Walking an antibody Fv across a SnoaL-like domain

Target, a SnoaL-like domain-containing protein from Rhodospirillales: MVLCADPKSDGPMTQSQHLHTITERWATAFAAPMPGGLPALLALATEDIHFTDPFNDVRGKPALAAILEDMLERSHAPSFAVHDITASDRAGYIRWSFSCIPKGRKDTWQFEGMSEIHIAEDGRVKAHHDHWDSGAQLYAKLPVIGWIIRRIQAMIRV
Starting antibody Fv, heavy then light variable domain: VH: QVQLQQSGAELVKPGASVKLSCKASGYDITKSIMHWVKQRPGQGLEWIGEIRFNFGLTNYNQIFEGKATLTVDKSSTTAYLQLSSLTSEDSAVYYCARYNQSLRALDYWGQGTSVTVSS VL: DIVMTQSPSSLTVTAGEKVTMTCKSSQSLLLSTAGLSSLTWYQQIPGQPPKLLIYWDSTRYSGVPDRFTGSGSGTDFTLTISSVQAEDLAVYYCQNGRHKPLTFGVGTKLELK

Folding the sequences together gives this model.
């Protein structure tokens, strides 16, 4: 019989430390050189991973792979940079920036956002939710739609 | 349950325009993508293009640029296909279909709208 | 644009027989990391809209009987019906889902004797 509580020096990592470690592993895999790093990234995901961003809501590794491969095919010099990682008892969080040169252009497009990561009991990532301002960072760059977005932003700015 | 209800058959004159509708119900449309497909009598399927309900972003098959215009009304969950400068080549059944991003496939189709262009 | 070539253009078979039809793309539809091709099969029964049959080259859509099998990868794909039934009389279309514009084959028409 075990008579005493699990002391800190003898116990496992806290749930937030555990999730932080997994989130670091996930973020590192995302930051790896692409496309060579894609297999390692996908190996960290569950088969039914739920991936969302402002444009996409997909389930499954094939759909996630397709989104990432399409992005790589449509851009030059893609770069994912991790700026901060934290975790709660429930989820991991990544602060990031992403840059690329869209094919047919010479200027670098840069995006900043956050990812919310949910982890399955087996330690694989079961959900990845990207949160970023697509209006300010993407639509505003587009010729016609961007002009409309910038007018709306000007109307509500204090 | 997912439903795509298309507007009724159209009989139109050459040179006119027509606007077809596709009412979507039974699912969350906020990030959804509607595709449009043309089928001439006894012929195969041609992809016209896609539209996202979010901000109405479009992608057209280039052979339909200038012919087809895709729009959406988010409040009524309705997608529209407008065909301009109609000719006999535009006589066809036009389908709307939901694009399932996880499957990369068209998983639900409307019943189709027949357009007949006659002189 | 990716050209999708289906053959044969039509098949006439006896109920209960095995049917094989092919689809060839002019460019690879493979997502190499996933190991799957973005190739879709649709069934269109006369007078009806197309219905999704197979996606990701070989996965059956919900409600599709297991007599339907999709196979192949990259550029060469096959749809097999192990024992044709009367309700299988339709035109079968393959579709490129890998690169826009999305393109369809001209279809294979399945008829019973």
């Amino acid at each position: 019989m075990v008579l005493c509580a699990d002391p800190k020096s003898d116990g496992p990592m806290t749930q937030s430390q555990h999730l932080h470690t997994i989130t670091e592993r996930w973020a590192t895999a995302f930051a790896a050189p692409m496309p060579g790093g894609l297999p390692a990234l996908l190996a960290l995901a569950t088969e039914d991973i739920h991936f969302t961003d402002p444009f996409n809501d997909v389930r499954g590794k094939p759909a996630l792979a397709a989104i990432l491969e399409d992005m790589l095919e449509r851009s030059h010099a893609p770069s994912f940079a991790v700026h901060d990682i934290t975790a709660s008892d429930r989820a991991g969080y990544i602060r990031w920036s992403f840059s690329c040169i869209p094919k047919g252009r010479k200027d670098t497009w840069q995006f900043e956002g956050m990812s919310e990561i949910h982890i399955a009991e087996d330690g694989r990532v079961k959900a990845h939710h990207d949160h970023w301002d697509s209006g300010a960072q993407l639509y505003a760059k587009l010729p016609v739609i961007g002009w409309i977005i910038r007018r709306i932003q000007a109307m509500i700015r204090v | 349950q997912v439903q795509l209800q298309q507007s009724g058959a159209e009989l139109v004159k050459p040179g006119a325009s027509v606007k077809l509708s596709c009412k979507a119900s039974g699912y969350d449309i906020t990030k959804s993508i509607m595709h449009w497909v043309k089928q001439r009598p006894g012929q195969g399927l041609e992809w016209i293009g896609e539209i996202r309900f979010n901000f109405g972003l479009t992608n057209y098959n280039q052979i339909f640029e200038g012919k087809a215009t895709l729009t959406v009304d988010k409040s009524s969950t309705t997608a529209y296909l407008q065909l301009s400068s109609l000719t006999s080549e535009d006589s066809a059944v036009y389908y709307c279909a939901r694009y399932n991003q996880s499957l990369r496939a068209l998983d639900y189709w409307g019943q189709g709208t027949s357009v007949t262009v006659s002189s | 644009d990716i050209v999708m070539t289906q053959s044969p253009s039509s098949l006439t078979v006896t109920a209960g027989e095995k049917v094989t039809m092919t689809c060839k793309s002019s460019q690879s539809l493979l997502l190499s990391t996933a190991g799957l091709s973005s190739l879709t099969w649709y069934q269109q029964i006369p007078g009806q809209p197309p219905k999704l049959l197979i996606y990701w080259d070989s996965t059956r859509y919900s409600g599709v009987p297991d007599r339907f099998t999709g196979s192949g990868s990259g550029t060469d794909f096959t749809l097999t019906i192990s024992s044709v039934q009367a309700e299988d009389l339709a035109v079968y279309y393959c579709q490129n889902g890998r690169h826009k514009p999305l393109t369809f084959g001209v279809g294979t028409k399945l008829e019973l004797k």

Residues are numbered straight along each chain, not by an antibody scheme. Every structure and every outcome below is computed by a prediction model, and none has been tested at the bench.

The site has two halves. The heavy chain faces a strand and loop of the target, Asp53 to Arg59, where much of the hydrogen bonding goes to the target's backbone. The light chain faces helices: a greasy patch around Leu38, Pro39, Pro62 and Ala66, beside an acidic stretch of Glu69, Asp70 and Glu73. Heavy Arg104 also reaches this acidic stretch. In each round, a set of swaps is made on the template, the best design so far, and compared with it.

Round 1. The swaps are heavy Arg52Trp, light Arg98Asn and light His99Lys. In CDR-H2, heavy Arg52 hydrogen-bonds to the backbone of target Phe55. In CDR-L3, light Arg98 forms salt bridges with target Glu69, Asp70 and Glu73, while light His99 only grazes Glu73. According to the prediction, this variant binds the target worse than the template, which stays as it is. Heavy Trp52 now stacks against Phe55 and light Lys99 gains a salt bridge with Glu73, but light Asn98 holds nothing steadily. A likely reason is that one new charge doesn't make up for an arginine that served three acids.

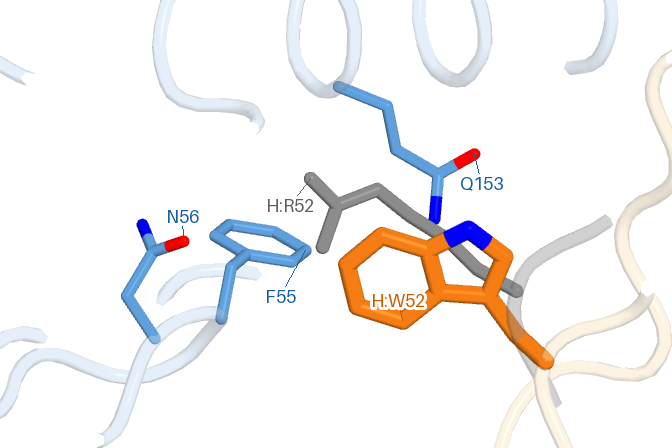
Heavy Arg52Trp near target Phe55, Asn56 and Gln153, with the old side chain in gray, the new one in orange and the target's residues in blue. In every panel, a dashed line is a polar contact in that particular model; the text counts only contacts that most of the models share.

Round 2. The swaps are heavy Gln101His, heavy Ser102Pro and light Leu36Trp. The two CDR-H3 residues work along the target strand: Gln101 hydrogen-bonds to Asn56 and to the backbone of Phe55 and Asp57, and Ser102 touches Val58 and hydrogen-bonds to the backbone of Arg59. Light Leu36, in CDR-L1, rests on Pro62. If I had to sum up the predicted effect of this set, it'd be much worse, so the template stands. The model can't place this variant reliably, so there are no new contacts to read. Proline has no polar side chain to replace serine's hydrogen bond, which may contribute.

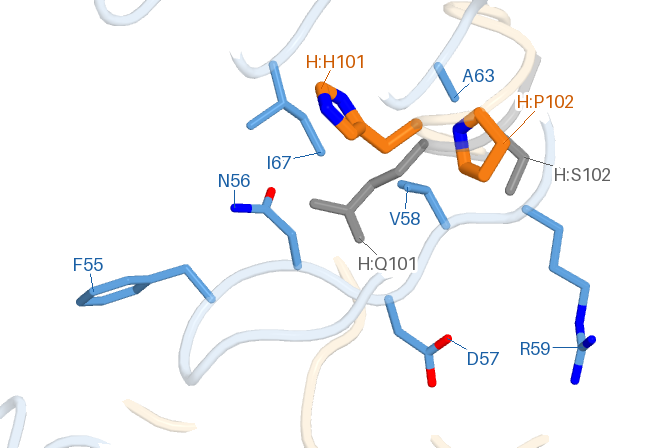
Heavy Gln101His/Ser102Pro, laid onto the template's pose, near target Phe55, Asn56, Asp57, Val58, Arg59, Ala63 and Ile67.

Round 3. The swaps are heavy Lys31His, heavy Ser102Lys and light Thr33Tyr. Heavy Lys31, in CDR-H1, hydrogen-bonds to the backbone of Asp53 and lies against Pro54 and Phe55. Heavy Ser102 has the strand contacts just described. Light Thr33, in CDR-L1, nestles against Leu38 and Pro39 and hydrogen-bonds to Glu69 through both its backbone and its side chain. This variant is scored against the template, and its predicted binding is judged far worse; the template is kept. Again the model offers no dependable placement. One plausible factor is size, since tyrosine is much bulkier than the threonine it replaces.

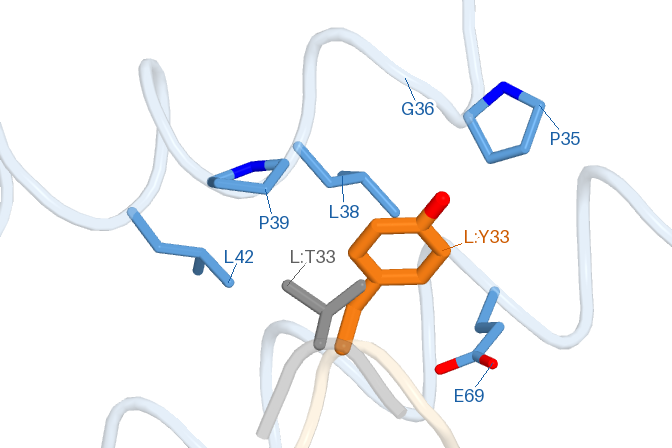
Light Thr33Tyr near target Pro35, Gly36, Leu38, Pro39, Leu42 and Glu69.

Round 4. The swaps are heavy Arg52Asn and light Thr33Val. Arg52 still hydrogen-bonds to the backbone of Phe55, and Thr33 still sits on Leu38 and Pro39 with its two kinds of bond to Glu69. If this pair is applied, binding is predicted to stay about flat, and the template isn't replaced. Asn52 finds no steady partner. Val33 loses the side-chain hydrogen bond but keeps the backbone one, and it touches Leu42 as well as Leu38 and Pro39. Valine is about threonine's size and greasier, which probably suits this patch well enough to offset the lost bond.

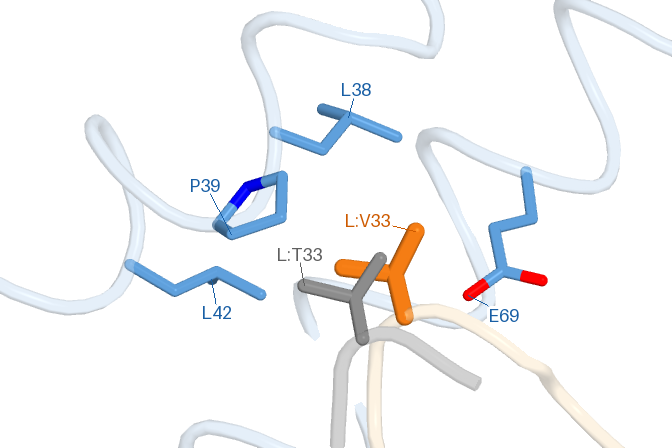
Light Thr33Val near target Leu38, Pro39, Leu42 and Glu69.

Round 5. The swaps are light Ala34Met, in CDR-L1, and light His99Arg, in CDR-L3. Ala34 makes a small contact with Pro62, and His99 just brushes Glu73. According to the prediction, this variant binds the target better than the template, so it becomes the new template. Met34 spreads over Leu42, Lys61, Pro62 and Ala65, and Arg99 forms a salt bridge with Glu73. More greasy surface and a well-matched charge both fit the result, though the pair doesn't show which matters more.

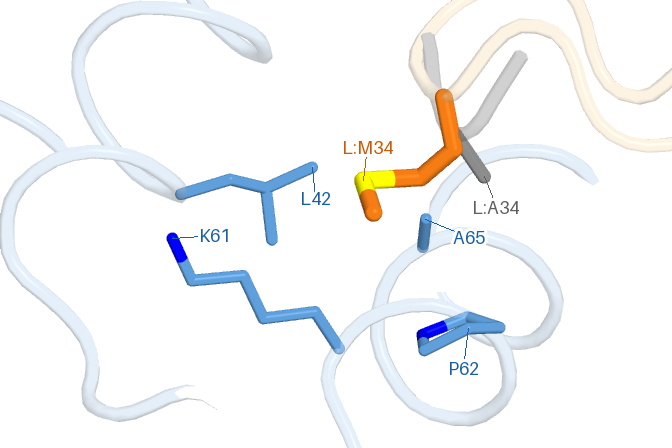
Light Ala34Met near target Leu42, Lys61, Pro62 and Ala65.

Round 6. The swaps are heavy Ser102Asn, light Trp56Thr and light Arg99Gly. Ser102 touches Val58 and bonds to the backbone of Arg59, Trp56 in CDR-L2 lies on Pro62, and Arg99 pairs with Glu73. In a word, or nearly, the predicted result is far worse, and the template holds. Asn102 keeps both of serine's contacts, but Thr56 and Gly99 have no steady ones. The whole pose shifts, and heavy Arg104 loses its salt bridge with Asp70. Losing a broad aromatic ring and a positive charge is the likelier trouble, though Asn102 isn't cleared by this test.

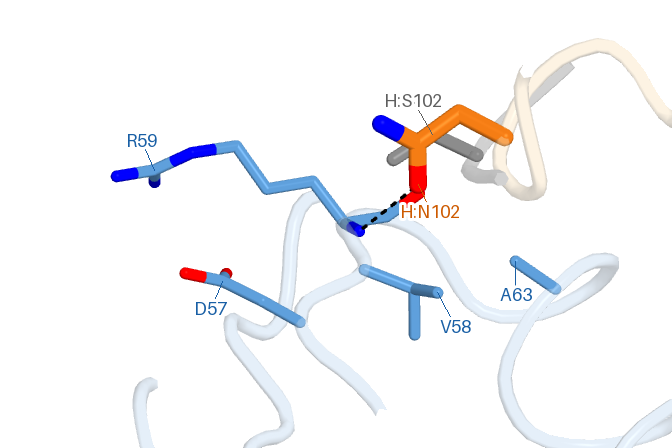
Heavy Ser102Asn near target Asp57, Val58, Arg59 and Ala63.

Round 7. The swaps are heavy Arg52Gly, heavy Ser102Gln and light Trp56His. The old residues hold, in order, the backbone of Phe55, the Val58 and Arg59 stretch, and Pro62. Scored against the template, this variant is predicted to bind far worse, so nothing is carried forward. The model doesn't settle on a trustworthy pose, and the contacts can't say why. Histidine does offer Pro62 a smaller, more polar ring than tryptophan, which may be part of it.

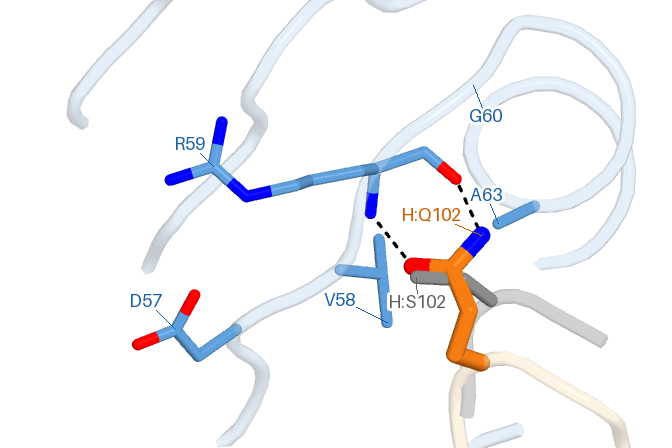
Heavy Ser102Gln near target Asp57, Val58, Arg59, Gly60 and Ala63.

Round 8. The swaps are heavy Ser102Glu, light Leu31Ser and light Leu36Phe. Ser102 has its usual strand contacts, light Leu31 in CDR-L1 covers Ala66 and Glu69, and light Leu36 rests on Pro62. If these swaps are applied, binding is predicted to drop sharply; the template remains. Glu102 keeps the bond to the backbone of Arg59 and touches more of the target than serine did, and Phe36 stays on Pro62. Ser31, however, has only a faint contact with Glu69, and the neighboring light Ser32 loses its backbone hydrogen bond to that same residue. A small polar side chain probably covers the greasy patch poorly, but that hardly seems enough to explain so large a drop.

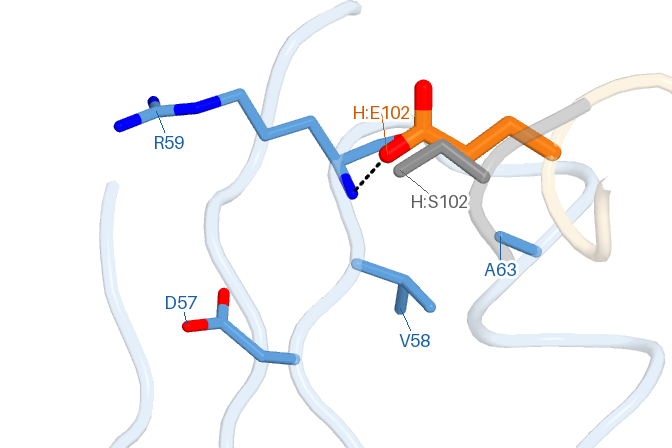
Heavy Ser102Glu near target Asp57, Val58, Arg59 and Ala63.

Round 9. The swaps are heavy Leu57Asp and light Thr33Arg. Leu57, in CDR-H2, leans on target Tyr139. In the current template, Thr33 reaches Leu42 as well as Leu38 and Pro39, and it keeps both bonds to Glu69. According to the prediction, this variant binds worse than the template, which is retained. Asp57 has no steady contact. Arg33 keeps Leu38, Pro39 and the backbone bond, but loses Leu42 and the side-chain bond to Glu69. A charged aspartate is a poor stand-in for a greasy residue against Tyr139, and that may account for some of the loss.

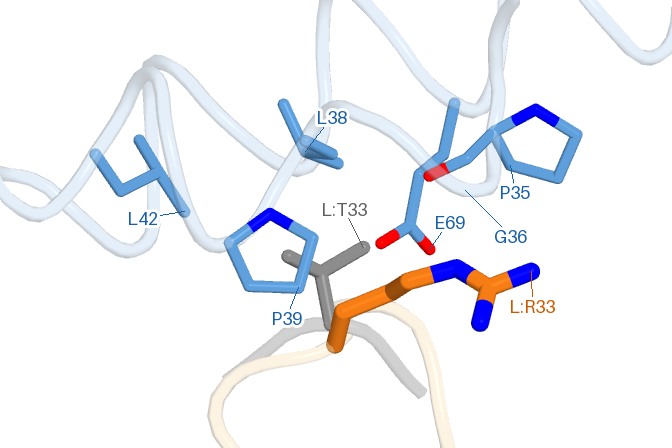
Light Thr33Arg near target Pro35, Gly36, Leu38, Pro39, Leu42 and Glu69.

Round 10. The swaps are light Leu31Ile, light Ser32Lys and light Leu36Ile, all in CDR-L1. Leu31 covers Ala66 and Glu69, Ser32 bonds to Glu69 through its backbone, and Leu36 sits on Pro62. To sum up this trio in a word, the prediction is better, and it becomes the new template. Ile31 now lies against Ala65 and Ala66, Lys32 keeps the backbone bond, and Ile36 stays on Pro62. Elsewhere, light Trp56 adds Ala63 and light Arg98 gains a salt bridge with Glu69, while heavy Lys31 gives up its bond to Asp53. The extra positive charge near the acidic stretch may help, but the three swaps can't be separated.

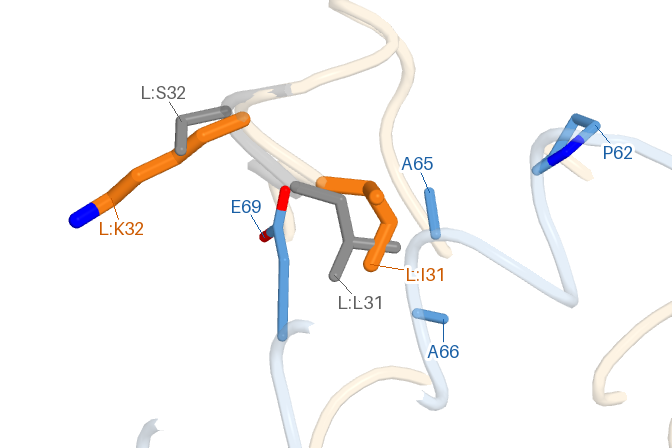
Light Leu31Ile/Ser32Lys near target Pro62, Ala65, Ala66 and Glu69.

Round 11. The swaps are light Thr33Pro and light Arg99Asp. Thr33 holds Leu38, Pro39, Leu42 and Glu69, and Arg99 pairs with Glu73. The variant is scored against the template, and its predicted binding is judged worse; the template is unchanged. Pro33 keeps the greasy contacts but loses both hydrogen bonds to Glu69. Asp99 sits close to Asp70 and Glu73, where like charges should repel, the most readable reason for the result.

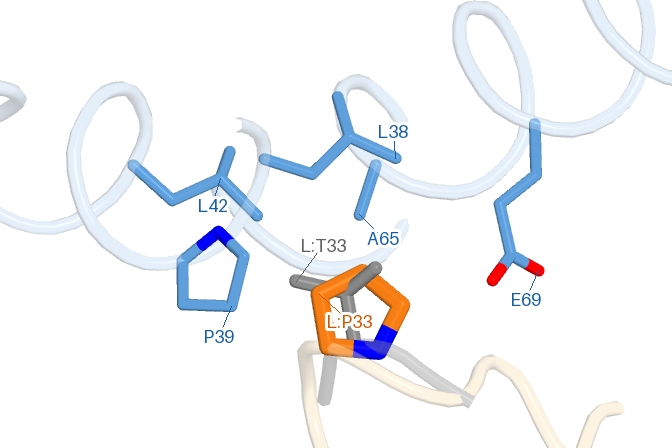
Light Thr33Pro near target Leu38, Pro39, Leu42, Ala65 and Glu69.

Round 12. The swaps are heavy Arg52Ser and heavy Arg104Tyr. Arg52 both bonds to the backbone of Phe55 and lies along its side chain. Arg104, in CDR-H3, covers Ala66 and forms a salt bridge with Asp70. If this pair is applied, binding is predicted to go down a great deal, and the template stays. Ser52 has no steady contact, and Tyr104 still covers Ala66 but no longer pairs with Asp70. Tyrosine carries no positive charge to offer that acid, which probably hurts, with the loss at position 52 possibly adding to it.

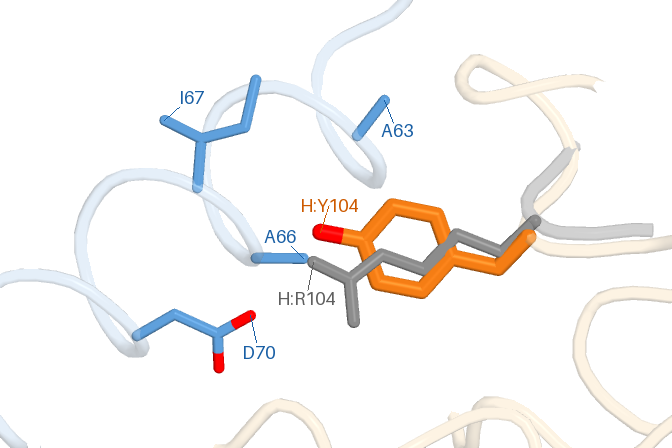
Heavy Arg104Tyr near target Ala63, Ala66, Ile67 and Asp70.

Round 13. The swaps are heavy Phe55Ile and light Thr33Val. The binder's Phe55, in CDR-H2, rests on target Tyr139, and Thr33 has the same contacts as in Round 11. According to the prediction, this variant binds about the same as the template, which therefore stays in place. Ile55 still rests on Tyr139. Val33 keeps its greasy neighbors and the backbone bond to Glu69, losing only the side-chain bond. Both swaps preserve greasy contact, which fits a flat result.

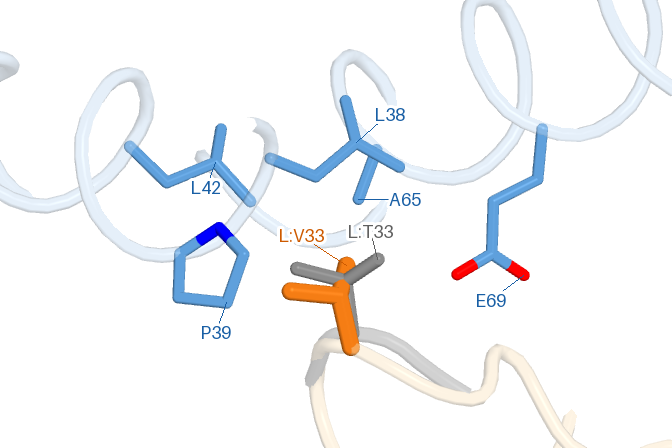
Light Thr33Val near target Leu38, Pro39, Leu42, Ala65 and Glu69.

Round 14. The swaps are heavy Arg104Met, light Lys32His and light Thr33Asp. Arg104 covers Ala66 and pairs with Asp70, Lys32 bonds to Glu69 through its backbone, and Thr33 holds its greasy pocket and Glu69. Summed up in a word, the predicted effect is worse, and the template isn't replaced. Met104 keeps Ala66 but not the salt bridge. His32 does find Pro35, Leu38, Pro39 and a hydrogen bond to Glu69, yet Asp33 has little more than a light touch on Pro39. Putting a negative charge beside Glu69 while removing a positive one near Asp70 is a likely cause.

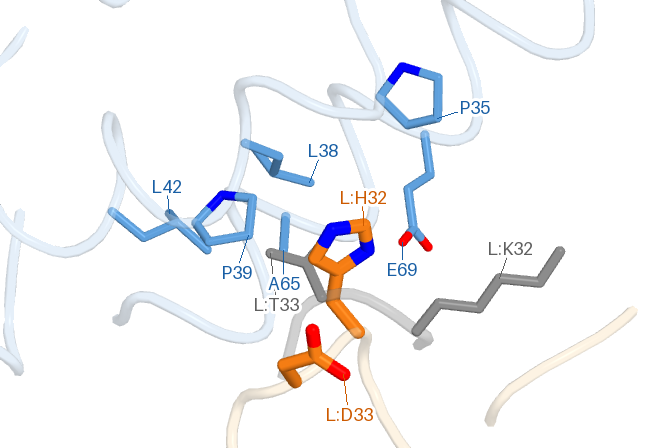
Light Lys32His/Thr33Asp near target Pro35, Leu38, Pro39, Leu42, Ala65 and Glu69.

The best design is therefore the Round 10 template. It differs from the start by light Leu31Ile/Ser32Lys/Ala34Met/Leu36Ile/His99Arg, and it is predicted to bind far better than the starting antibody.

Final design, heavy then light variable domain: VH: QVQLQQSGAELVKPGASVKLSCKASGYDITKSIMHWVKQRPGQGLEWIGEIRFNFGLTNYNQIFEGKATLTVDKSSTTAYLQLSSLTSEDSAVYYCARYNQSLRALDYWGQGTSVTVSS VL: DIVMTQSPSSLTVTAGEKVTMTCKSSQSLLIKTMGISSLTWYQQIPGQPPKLLIYWDSTRYSGVPDRFTGSGSGTDFTLTISSVQAEDLAVYYCQNGRRKPLTFGVGTKLELK

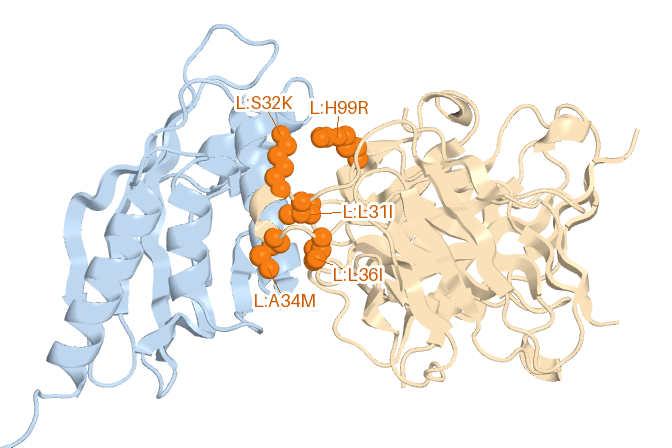
The whole final complex, with the target in pale blue, the binder in pale orange and the side chains that differ from the start as orange spheres.

What this target wants from a binder

The predictions favor positive charge facing Glu69, Asp70 and Glu73. Light Arg98, light Arg99 and heavy Arg104 supply it, and every round that removes one of them without replacing its charge does worse, though always alongside other swaps. Aspartate at light 99 looks especially unwise.

Beside the acids, the predictions favor greasy side chains on the helices: isoleucine at light 31 and 36, methionine at light 34 and tryptophan at light 56. Both replacements of Trp56 fall in rounds that do far worse. Light 33 wants something compact. Threonine and valine both serve, while tyrosine, arginine, proline and aspartate all appear in losing sets.

On the heavy chain, Gln101 and Ser102 line the target strand. All five replacements of Ser102 sit in far worse rounds, even the two that keep its contacts, so leaving serine alone is the cautious choice, though its own role is never isolated. Heavy 55 accepts phenylalanine or isoleucine against Tyr139, and heavy 57 is better kept greasy than made acidic. Heavy Arg52 seems more negotiable: asparagine there, paired with light Thr33Val, costs little, but its other replacements all come in losing company.